# A nanobody against an FCP1 homology domain

An isoleucine in a target loop stood out at this binding site, with aromatic and aliphatic side chains of the starting nanobody gathered around it. The target was an FCP1 homology domain-containing protein from Candidatus Thioglobus sp., possibly a single domain of the full protein. All structures and binding outcomes described here were computed, and none was measured.

Target sequence: MGKVMHIYFDLDNTLIDEKGETVRPGIFELLDSFKDNGIKLSIWTASVRERAEPILGELKLRPYFSDVVYRDDYDPDATWGSSRPKDIRFGDGDMLIDDSHNHIDFVKSIGRKGFRITPYISFIDPNPDPTELEQIHTIVLPDVPFKIKRDPWIKRTFKTLFRKKKKLPLWIN

Starting nanobody: DVQLQESGGGLVQAGGSLRLSCAASGSLLDMDIVGWWRQAPGKEREFVARINLRDIIKLADSVKGRFTISIDSAENTLALQMNRLKPEDTAVYYCFAYKGRVYWGQGTQVTVSS

In silico complex, binder last:
Amino acid sequence: MGKVMHIYFDLDNTLIDEKGETVRPGIFELLDSFKDNGIKLSIWTASVRERAEPILGELKLRPYFSDVVYRDDYDPDATWGSSRPKDIRFGDGDMLIDDSHNHIDFVKSIGRKGFRITPYISFIDPNPDPTELEQIHTIVLPDVPFKIKRDPWIKRTFKTLFRKKKKLPLWIN
Amino acid sequence: DVQLQESGGGLVQAGGSLRLSCAASGSLLDMDIVGWWRQAPGKEREFVARINLRDIIKLADSVKGRFTISIDSAENTLALQMNRLKPEDTAVYYCFAYKGRVYWGQGTQVTVSS
Repeated sequence: MGKVMHIYFDLDNTLIDEKGETVRPGIFELLDSFKDNGIKLSIWTASVRERAEPILGELKLRPYFSDVVYRDDYDPDATWGSSRPKDIRFGDGDMLIDDSHNHIDFVKSIGRKGFRITPYISFIDPNPDPTELEQIHTIVLPDVPFKIKRDPWIKRTFKTLFRKKKKLPLWIN
Repeated sequence: DVQLQESGGGLVQAGGSLRLSCAASGSLLDMDIVGWWRQAPGKEREFVARINLRDIIKLADSVKGRFTISIDSAENTLALQMNRLKPEDTAVYYCFAYKGRVYWGQGTQVTVSS
């Protein structure tokens, strides 16, 4: 297994929350460091272009990624509840970051790196711990210092930050 | 379709302890996130604690150092040990689990008298 030079990210519950309204805290810091160090970034999502493309624009994620693979690109005939594996070899991907154990198990089975990240579900875990993002960074760039700030700013602005632009749903159901 | 059932709530004097338990019909170790929220009368719901898929624990600042969250894999229960309870901890406590969707318990009342 060689050096990681090209990373694929899942979109839903990996980069963004369950509703496509917020970006996982700390993700921009991670993406900035990867780009600054010459890592190619792509998205592979089971979401269709019509849904995902506007979200990427609105949340200002699109400029970080060289390419986006939408469901209609790799699994155009998929019906509800079924999808093909994310075979990142097609884009010369070295690593997949995804909240789905099935997709991570697949990329590992074909000899590529996979990091299964805790799903970002903002209404039950709105400010996820940045440790996983730091772990990903260490795997990709072990010689580059990287730390995401955790302390009073995050805790103090927790509810205010996530409610600033739009009320976040705090529904139990 | 996991079902969650809380127990262990009740009335306790300030400074006391309670242990909440959440029994699950499916394996808690297979869940991506498990945890507790609470809601006091007239207040918005409040995050209390969770364990993520990396076994990383997060506690709300208001309970840090006083509450402990854990999974008993033999009993397949999620526990919340609550020590040095304050009247501000009075609330209905809900356990939750996430895998593809969120599962909630019915809630258990905790009342802390001064």

Residues are numbered sequentially along each chain, without an antibody numbering scheme. The isoleucine was the target's Ile124, met by the nanobody's framework and CDR3. CDR1 lay against the target's Arg116, Thr118 and Pro119, while CDR2 spanned Arg116, Asp125 and a helix bearing Glu132. Each candidate carried mutations in the nanobody and was compared with the working design, the best sequence up to that point.

## CDR1 and the surroundings of the target's Asp125

The first candidate was Asp32Asn/Ile33Arg. In CDR1, Asp32 had formed a salt bridge with the target's Arg116 and touched Pro119, while Ile33 had rested on Thr118. The pair was expected to weaken binding and was dropped. The nanobody adopted a different pose, with Asn32 near the target's Asp67, Val68 and Phe90, and Arg33 paired with Asp72 and Asp73. The added positive charge may have favored this other acidic patch.

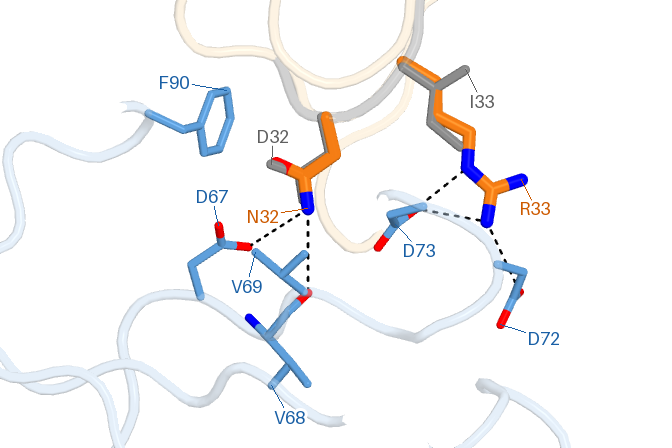
Asp32Asn/Ile33Arg near the target's Asp67, Asp72, Asp73 and Phe90, with the old binder overlaid on the new pose; old side chains are gray, new ones orange and target residues blue. Dashes in these pictures mark polar contacts in a single prediction; only those that persist from model to model count as bonds in the text.

Arg50Leu replaced a CDR2 arginine that lay against the target's Asp125 and formed a salt bridge with it. Introducing the mutation increased predicted affinity, and it entered the working design. The pose shifted, Leu50 stayed against Asp125, and the nanobody's Lys58 took over the salt bridge. Position 50 apparently did not need a charge when a neighbor could supply one.

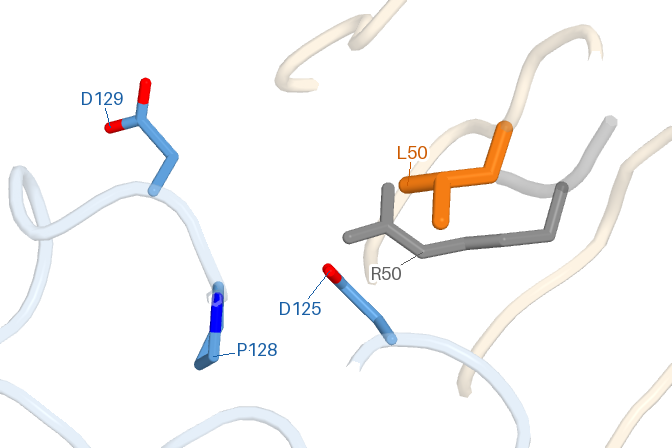
Arg50Leu with the target's Asp125, Pro128 and Asp129.

Leu50Ala/Phe96Met altered that leucine and a CDR3 phenylalanine that contacted the target's Ile124. When both entered the working design, modelled binding declined sharply. Ala50 made no lasting contact, and Met96 only grazed Ile124. Lost packing was the likely cause, although neither mutation was tested alone.

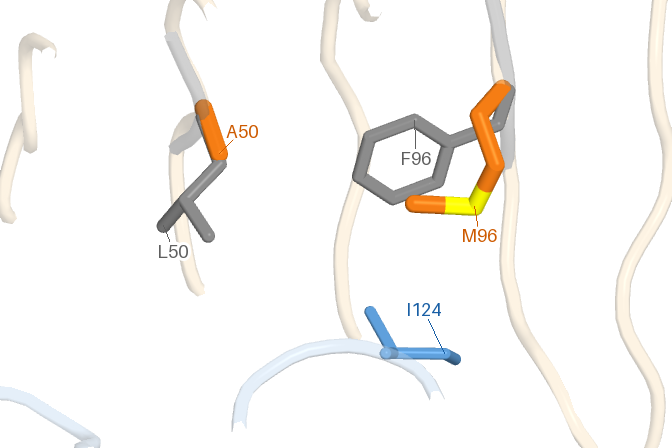
Leu50Ala/Phe96Met near the target's Ile124, with the old binder overlaid on the new pose.

Ile33Trp enlarged the CDR1 side chain resting on the target's Thr118. It was expected to weaken binding greatly, and Ile33 stayed. The tryptophan reached Thr118, Ile124 and Asp125, and the nanobody's Leu50 and Lys58 also gained contacts. These gains did not explain the loss, but the large ring may have strained the fit.

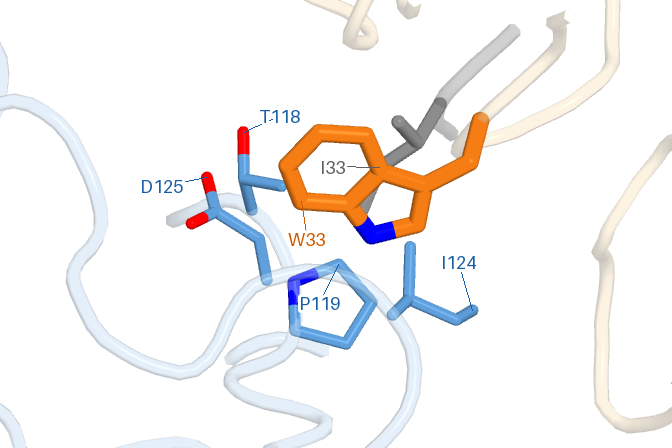
Ile33Trp with the target's Thr118, Pro119, Ile124 and Asp125.

## Around the target's Arg116 and Thr118

In Arg54Asn/Lys99Gly, the original CDR2 arginine had touched the target's Phe115, hydrogen-bonded to the Arg116 backbone and formed a salt bridge with Glu132. Lys99, in CDR3, had no persistent partner. Introducing the pair raised predicted affinity, and both were carried forward. Asn54 kept the backbone bond and hydrogen-bonded to Glu132, while Gly99 made no steady contact. The nanobody's Trp37 lost its packing against Ile124, and Tyr98 lost Pro119. A short, neutral amide evidently sufficed at position 54, but the gain could not be assigned to either mutation.

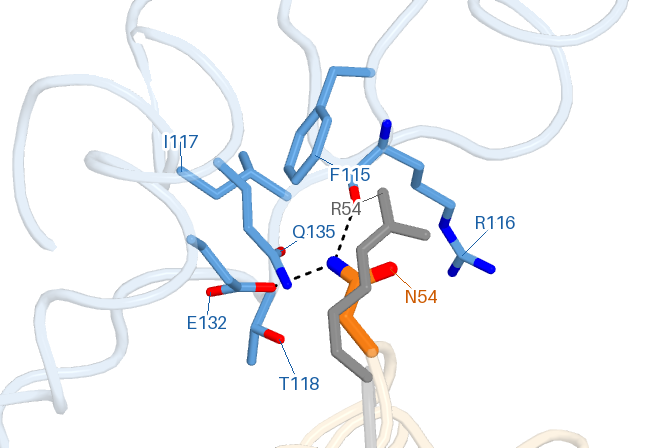
Arg54Asn with the target's Phe115, Arg116 and Glu132.

Asp32Thr removed the carboxylate from the residue that met the target's Arg116 and Pro119. With it in place, modelled binding held steady, so the working design kept Asp32. Thr32 retained the proline contact without the salt bridge, suggesting that this ion pair contributed little overall.

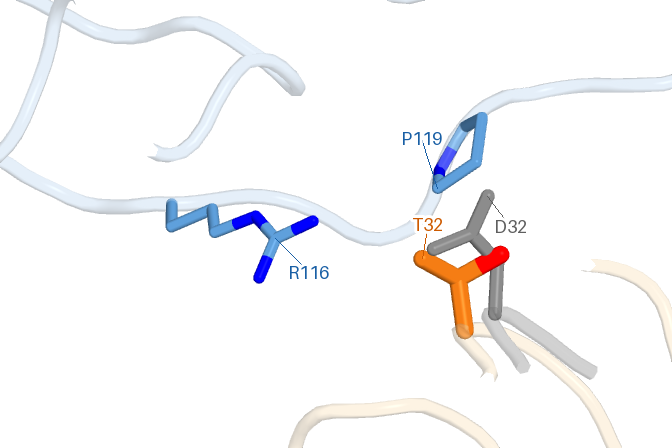
Asp32Thr with the target's Arg116 and Pro119.

Asp32Val/Val102Met changed the same aspartate and a CDR3 valine lying against the target's Phe123 and Ile124. The pair was expected to leave binding about as it was and was not adopted. Val32 touched only Pro119, and Met102 only Ile124. The nanobody's Ile33 gained contact with Ile124, while Leu53 lost contact with Ile117. Position 32 again seemed tolerant of a small, uncharged residue.

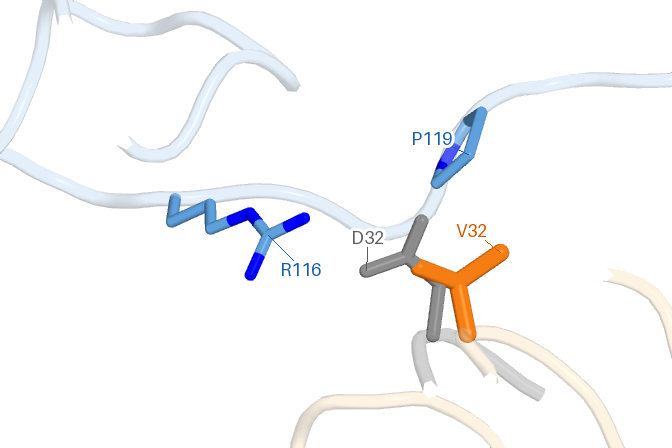
Asp32Val with the target's Arg116 and Pro119.

Ile33Arg, now on its own, replaced the isoleucine on the target's Thr118. Introducing it greatly decreased predicted affinity, and it was rejected. Arg33 still touched Thr118, hydrogen-bonded to the Pro119 backbone and formed a salt bridge with Asp125. However, the nanobody's Asp32 lost its bridge to Arg116, and Leu53 lost Ile117. As with tryptophan, a larger side chain probably disturbed the surrounding fit.

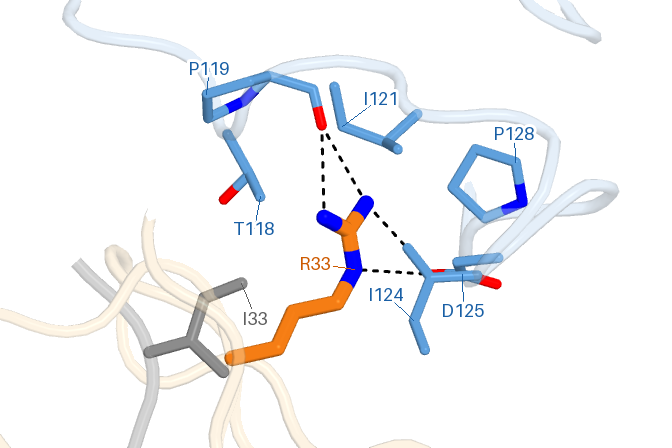
Ile33Arg with the target's Thr118, Pro119 and Asp125.

Ile33Phe/Ile56Asn changed that isoleucine and another in CDR2, which lay across the target's Asp129, Thr131 and Glu132. Modelled binding fell steeply, and neither mutation was kept. Phe33 touched Thr118 and Ile124, while Asn56 made only a hydrogen bond to Asp129. The pose shifted, separating the nanobody's Leu53 from Arg116 and Ile117 and breaking its backbone bond to Thr118. Either added bulk at 33 or lost packing at 56 could have been responsible.

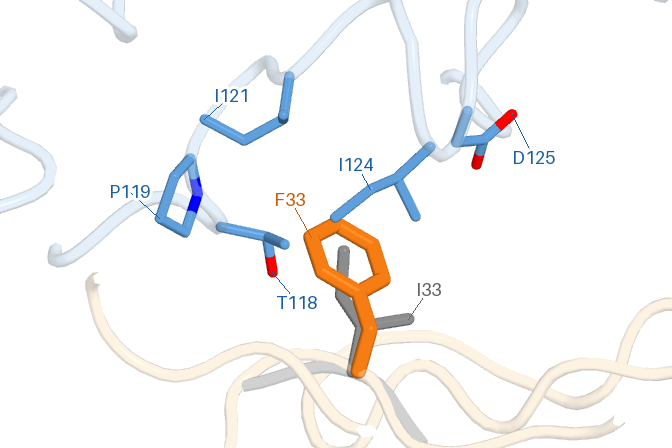
Ile33Phe near the target's Thr118 and Ile124, with the old binder overlaid on the new pose.

## The CDR2 and CDR3 contacts

Leu53Asp/Tyr98Trp involved both loops. Leu53 had nestled against the target's Arg116, Ile117 and Thr118, with its backbone hydrogen-bonded to Thr118, and Tyr98 had covered Ile121 and Ile124. The pair was expected to weaken binding greatly and was discarded. In a shifted pose, Trp98 kept both isoleucine contacts, but Asp53 traded the leucine's interactions for a salt bridge with Arg116 and a hydrogen bond to the target's His101. These polar contacts may have been poor compensation, though the tryptophan could also have contributed.

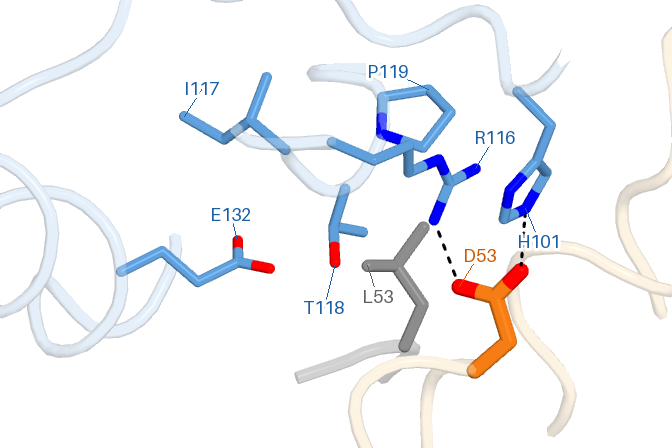
Leu53Asp with the target's His101, Arg116 and Thr118.

Tyr98Arg put a charged side chain in place of the ring on the target's Ile121 and Ile124. Introducing it sharply lowered predicted affinity, so Tyr98 remained. No reliable pose emerged from which to read contacts. A flexible cation was probably a poor partner for two nonpolar side chains.

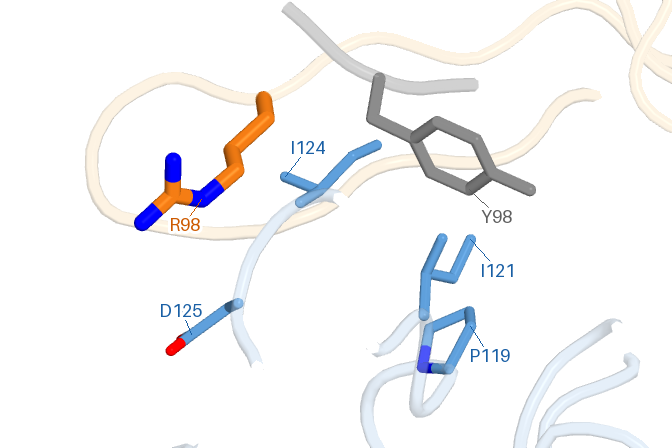
Tyr98Arg with the target's Ile121 and Ile124.

Leu53Phe enlarged the residue lying along the target's Arg116, Ile117 and Thr118. With this mutation, modelled binding declined, and the leucine was retained. Phe53 touched the same residues but lacked the backbone hydrogen bond to Thr118, a loss that extra contacts from the nanobody's Lys58 and Tyr98 apparently did not offset. The ring may have held the backbone too far away.

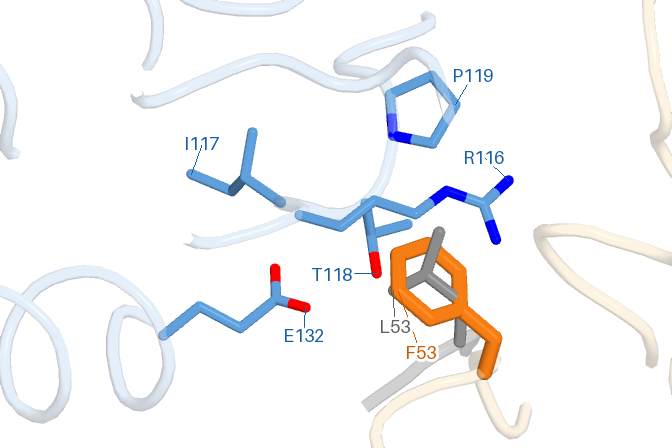
Leu53Phe with the target's Arg116, Ile117 and Thr118.

Leu53Ala/Tyr98Ile shrank both that leucine and the tyrosine covering the target's Ile121 and Ile124. The pair was expected to weaken binding severely and was dropped. The complex could not be modelled with confidence. Both replacements were nonpolar, suggesting that size and shape mattered at one or both positions.

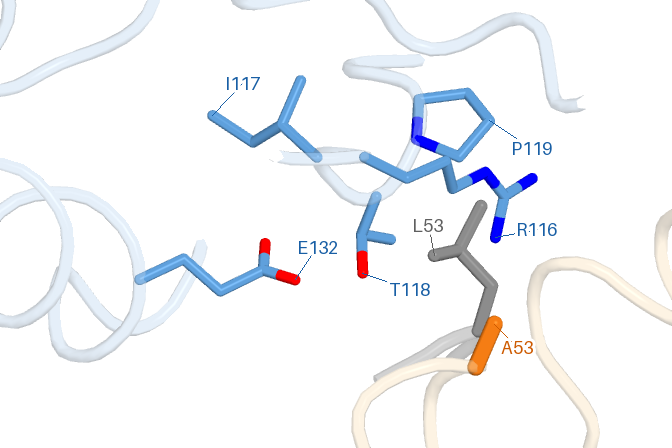
Leu53Ala with the target's Arg116, Ile117 and Thr118.

Arg101Glu/Val102Ser changed a CDR3 arginine with no stable target contact and the valine against the target's Phe123 and Ile124. Introducing the pair increased predicted affinity, and both joined the working design. Glu101 likewise had no stable partner, Ser102 only brushed Phe123 and Ile124, and the nanobody's Trp37 regained its packing against Ile124. That recovery may have helped, but the contacts did not clearly explain the gain.

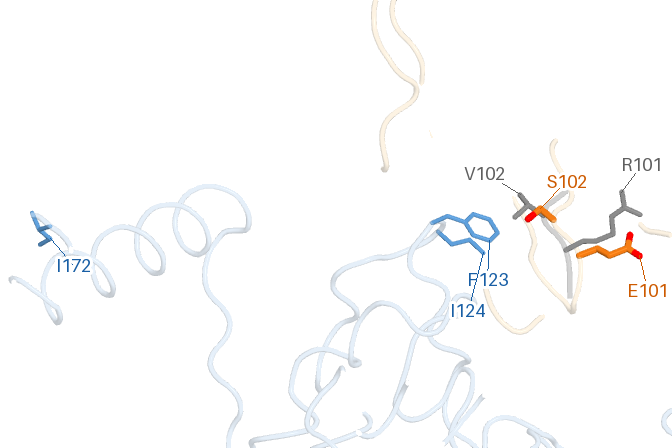
Arg101Glu/Val102Ser near the target's Phe123 and Ile124.

Asn52Ile/Leu53Asn altered adjacent CDR2 residues, both touching the target's Thr118, with Leu53 also meeting Arg116 and Ile117. Modelled binding dropped steeply, and the working design stood. No trustworthy pose was obtained. Losing the leucine was a plausible cause, although the effect of Ile52 could not be separated.

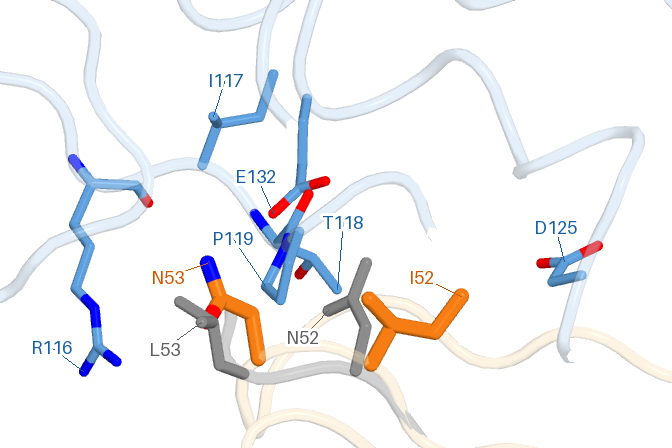
Asn52Ile/Leu53Asn overlaid on the earlier design's pose, near the target's Arg116, Ile117 and Thr118.

Ile56Leu/Lys58Arg made two conservative CDR2 changes. Ile56 had touched the target's Asp129, Thr131 and Glu132, while Lys58 had bridged to Asp125 and hydrogen-bonded to the Asn127 backbone. The pair was expected to weaken binding greatly and was not kept. Leu56 touched only Thr131. Arg58 retained the salt bridge and reached Asp129, but lost the backbone bond and came close to the target's Arg150. Reduced packing and repulsion between like charges may both have contributed.

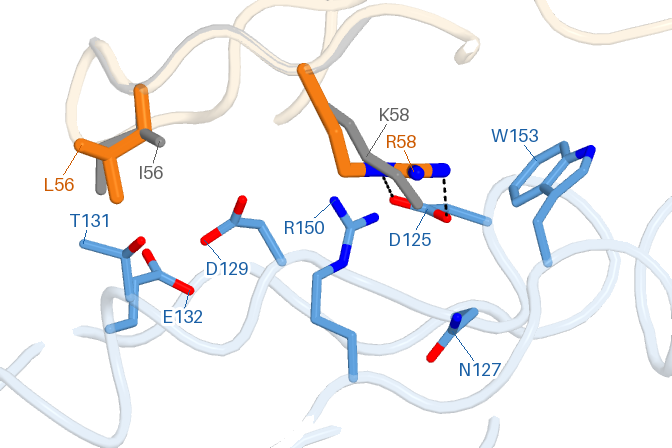
Ile56Leu/Lys58Arg near the target's Asp125, Thr131 and Arg150, with the old binder overlaid on the new pose.

## What the predictions favored

The best design carried Arg50Leu/Arg54Asn/Lys99Gly/Arg101Glu/Val102Ser. It was predicted to bind far better than the starting nanobody, with a confidently modelled interface.

Final nanobody: DVQLQESGGGLVQAGGSLRLSCAASGSLLDMDIVGWWRQAPGKEREFVALINLNDIIKLADSVKGRFTISIDSAENTLALQMNRLKPEDTAVYYCFAYGGESYWGQGTQVTVSS

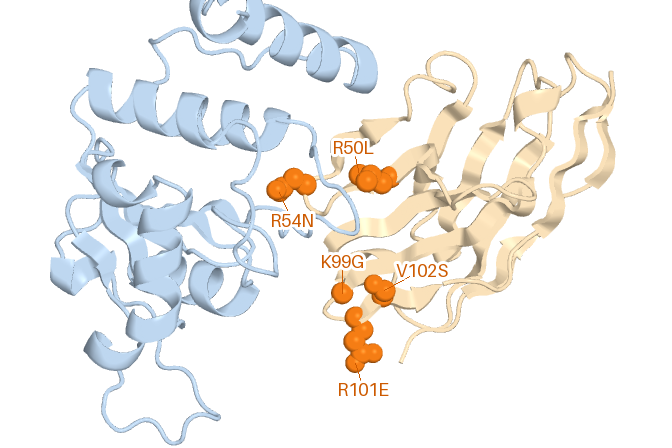
The final complex, with the target pale blue, the binder pale orange and side chains that differ from the start as orange spheres.

The predictions favored medium-sized aliphatic residues in the nanobody: Ile33 against the target's Thr118 and Ile124, Leu50 against Asp125, and Leu53 along Arg116 to Thr118 with its backbone hydrogen bond intact. The target's Ile124 was also covered by the aromatic Trp37, Phe96 and Tyr98, the last extending to Ile121. The nanobody's Asn54 and Ile56 met the helix bearing Glu132, and Lys58 supplied the positive charge for Asp125. Position 32 tolerated small neutral residues, and position 102 did not need to be hydrophobic.

The predictions disfavored larger side chains at 33, phenylalanine at 53 and arginine at 98. Paired mutations also argued, less directly, against small or polar residues at 53 and against replacing Ile56, Lys58 or Phe96. Extra contacts and new salt bridges did not reliably improve predicted binding, and preserving the fit along the target's Arg116 to Asp125 segment appeared to matter more.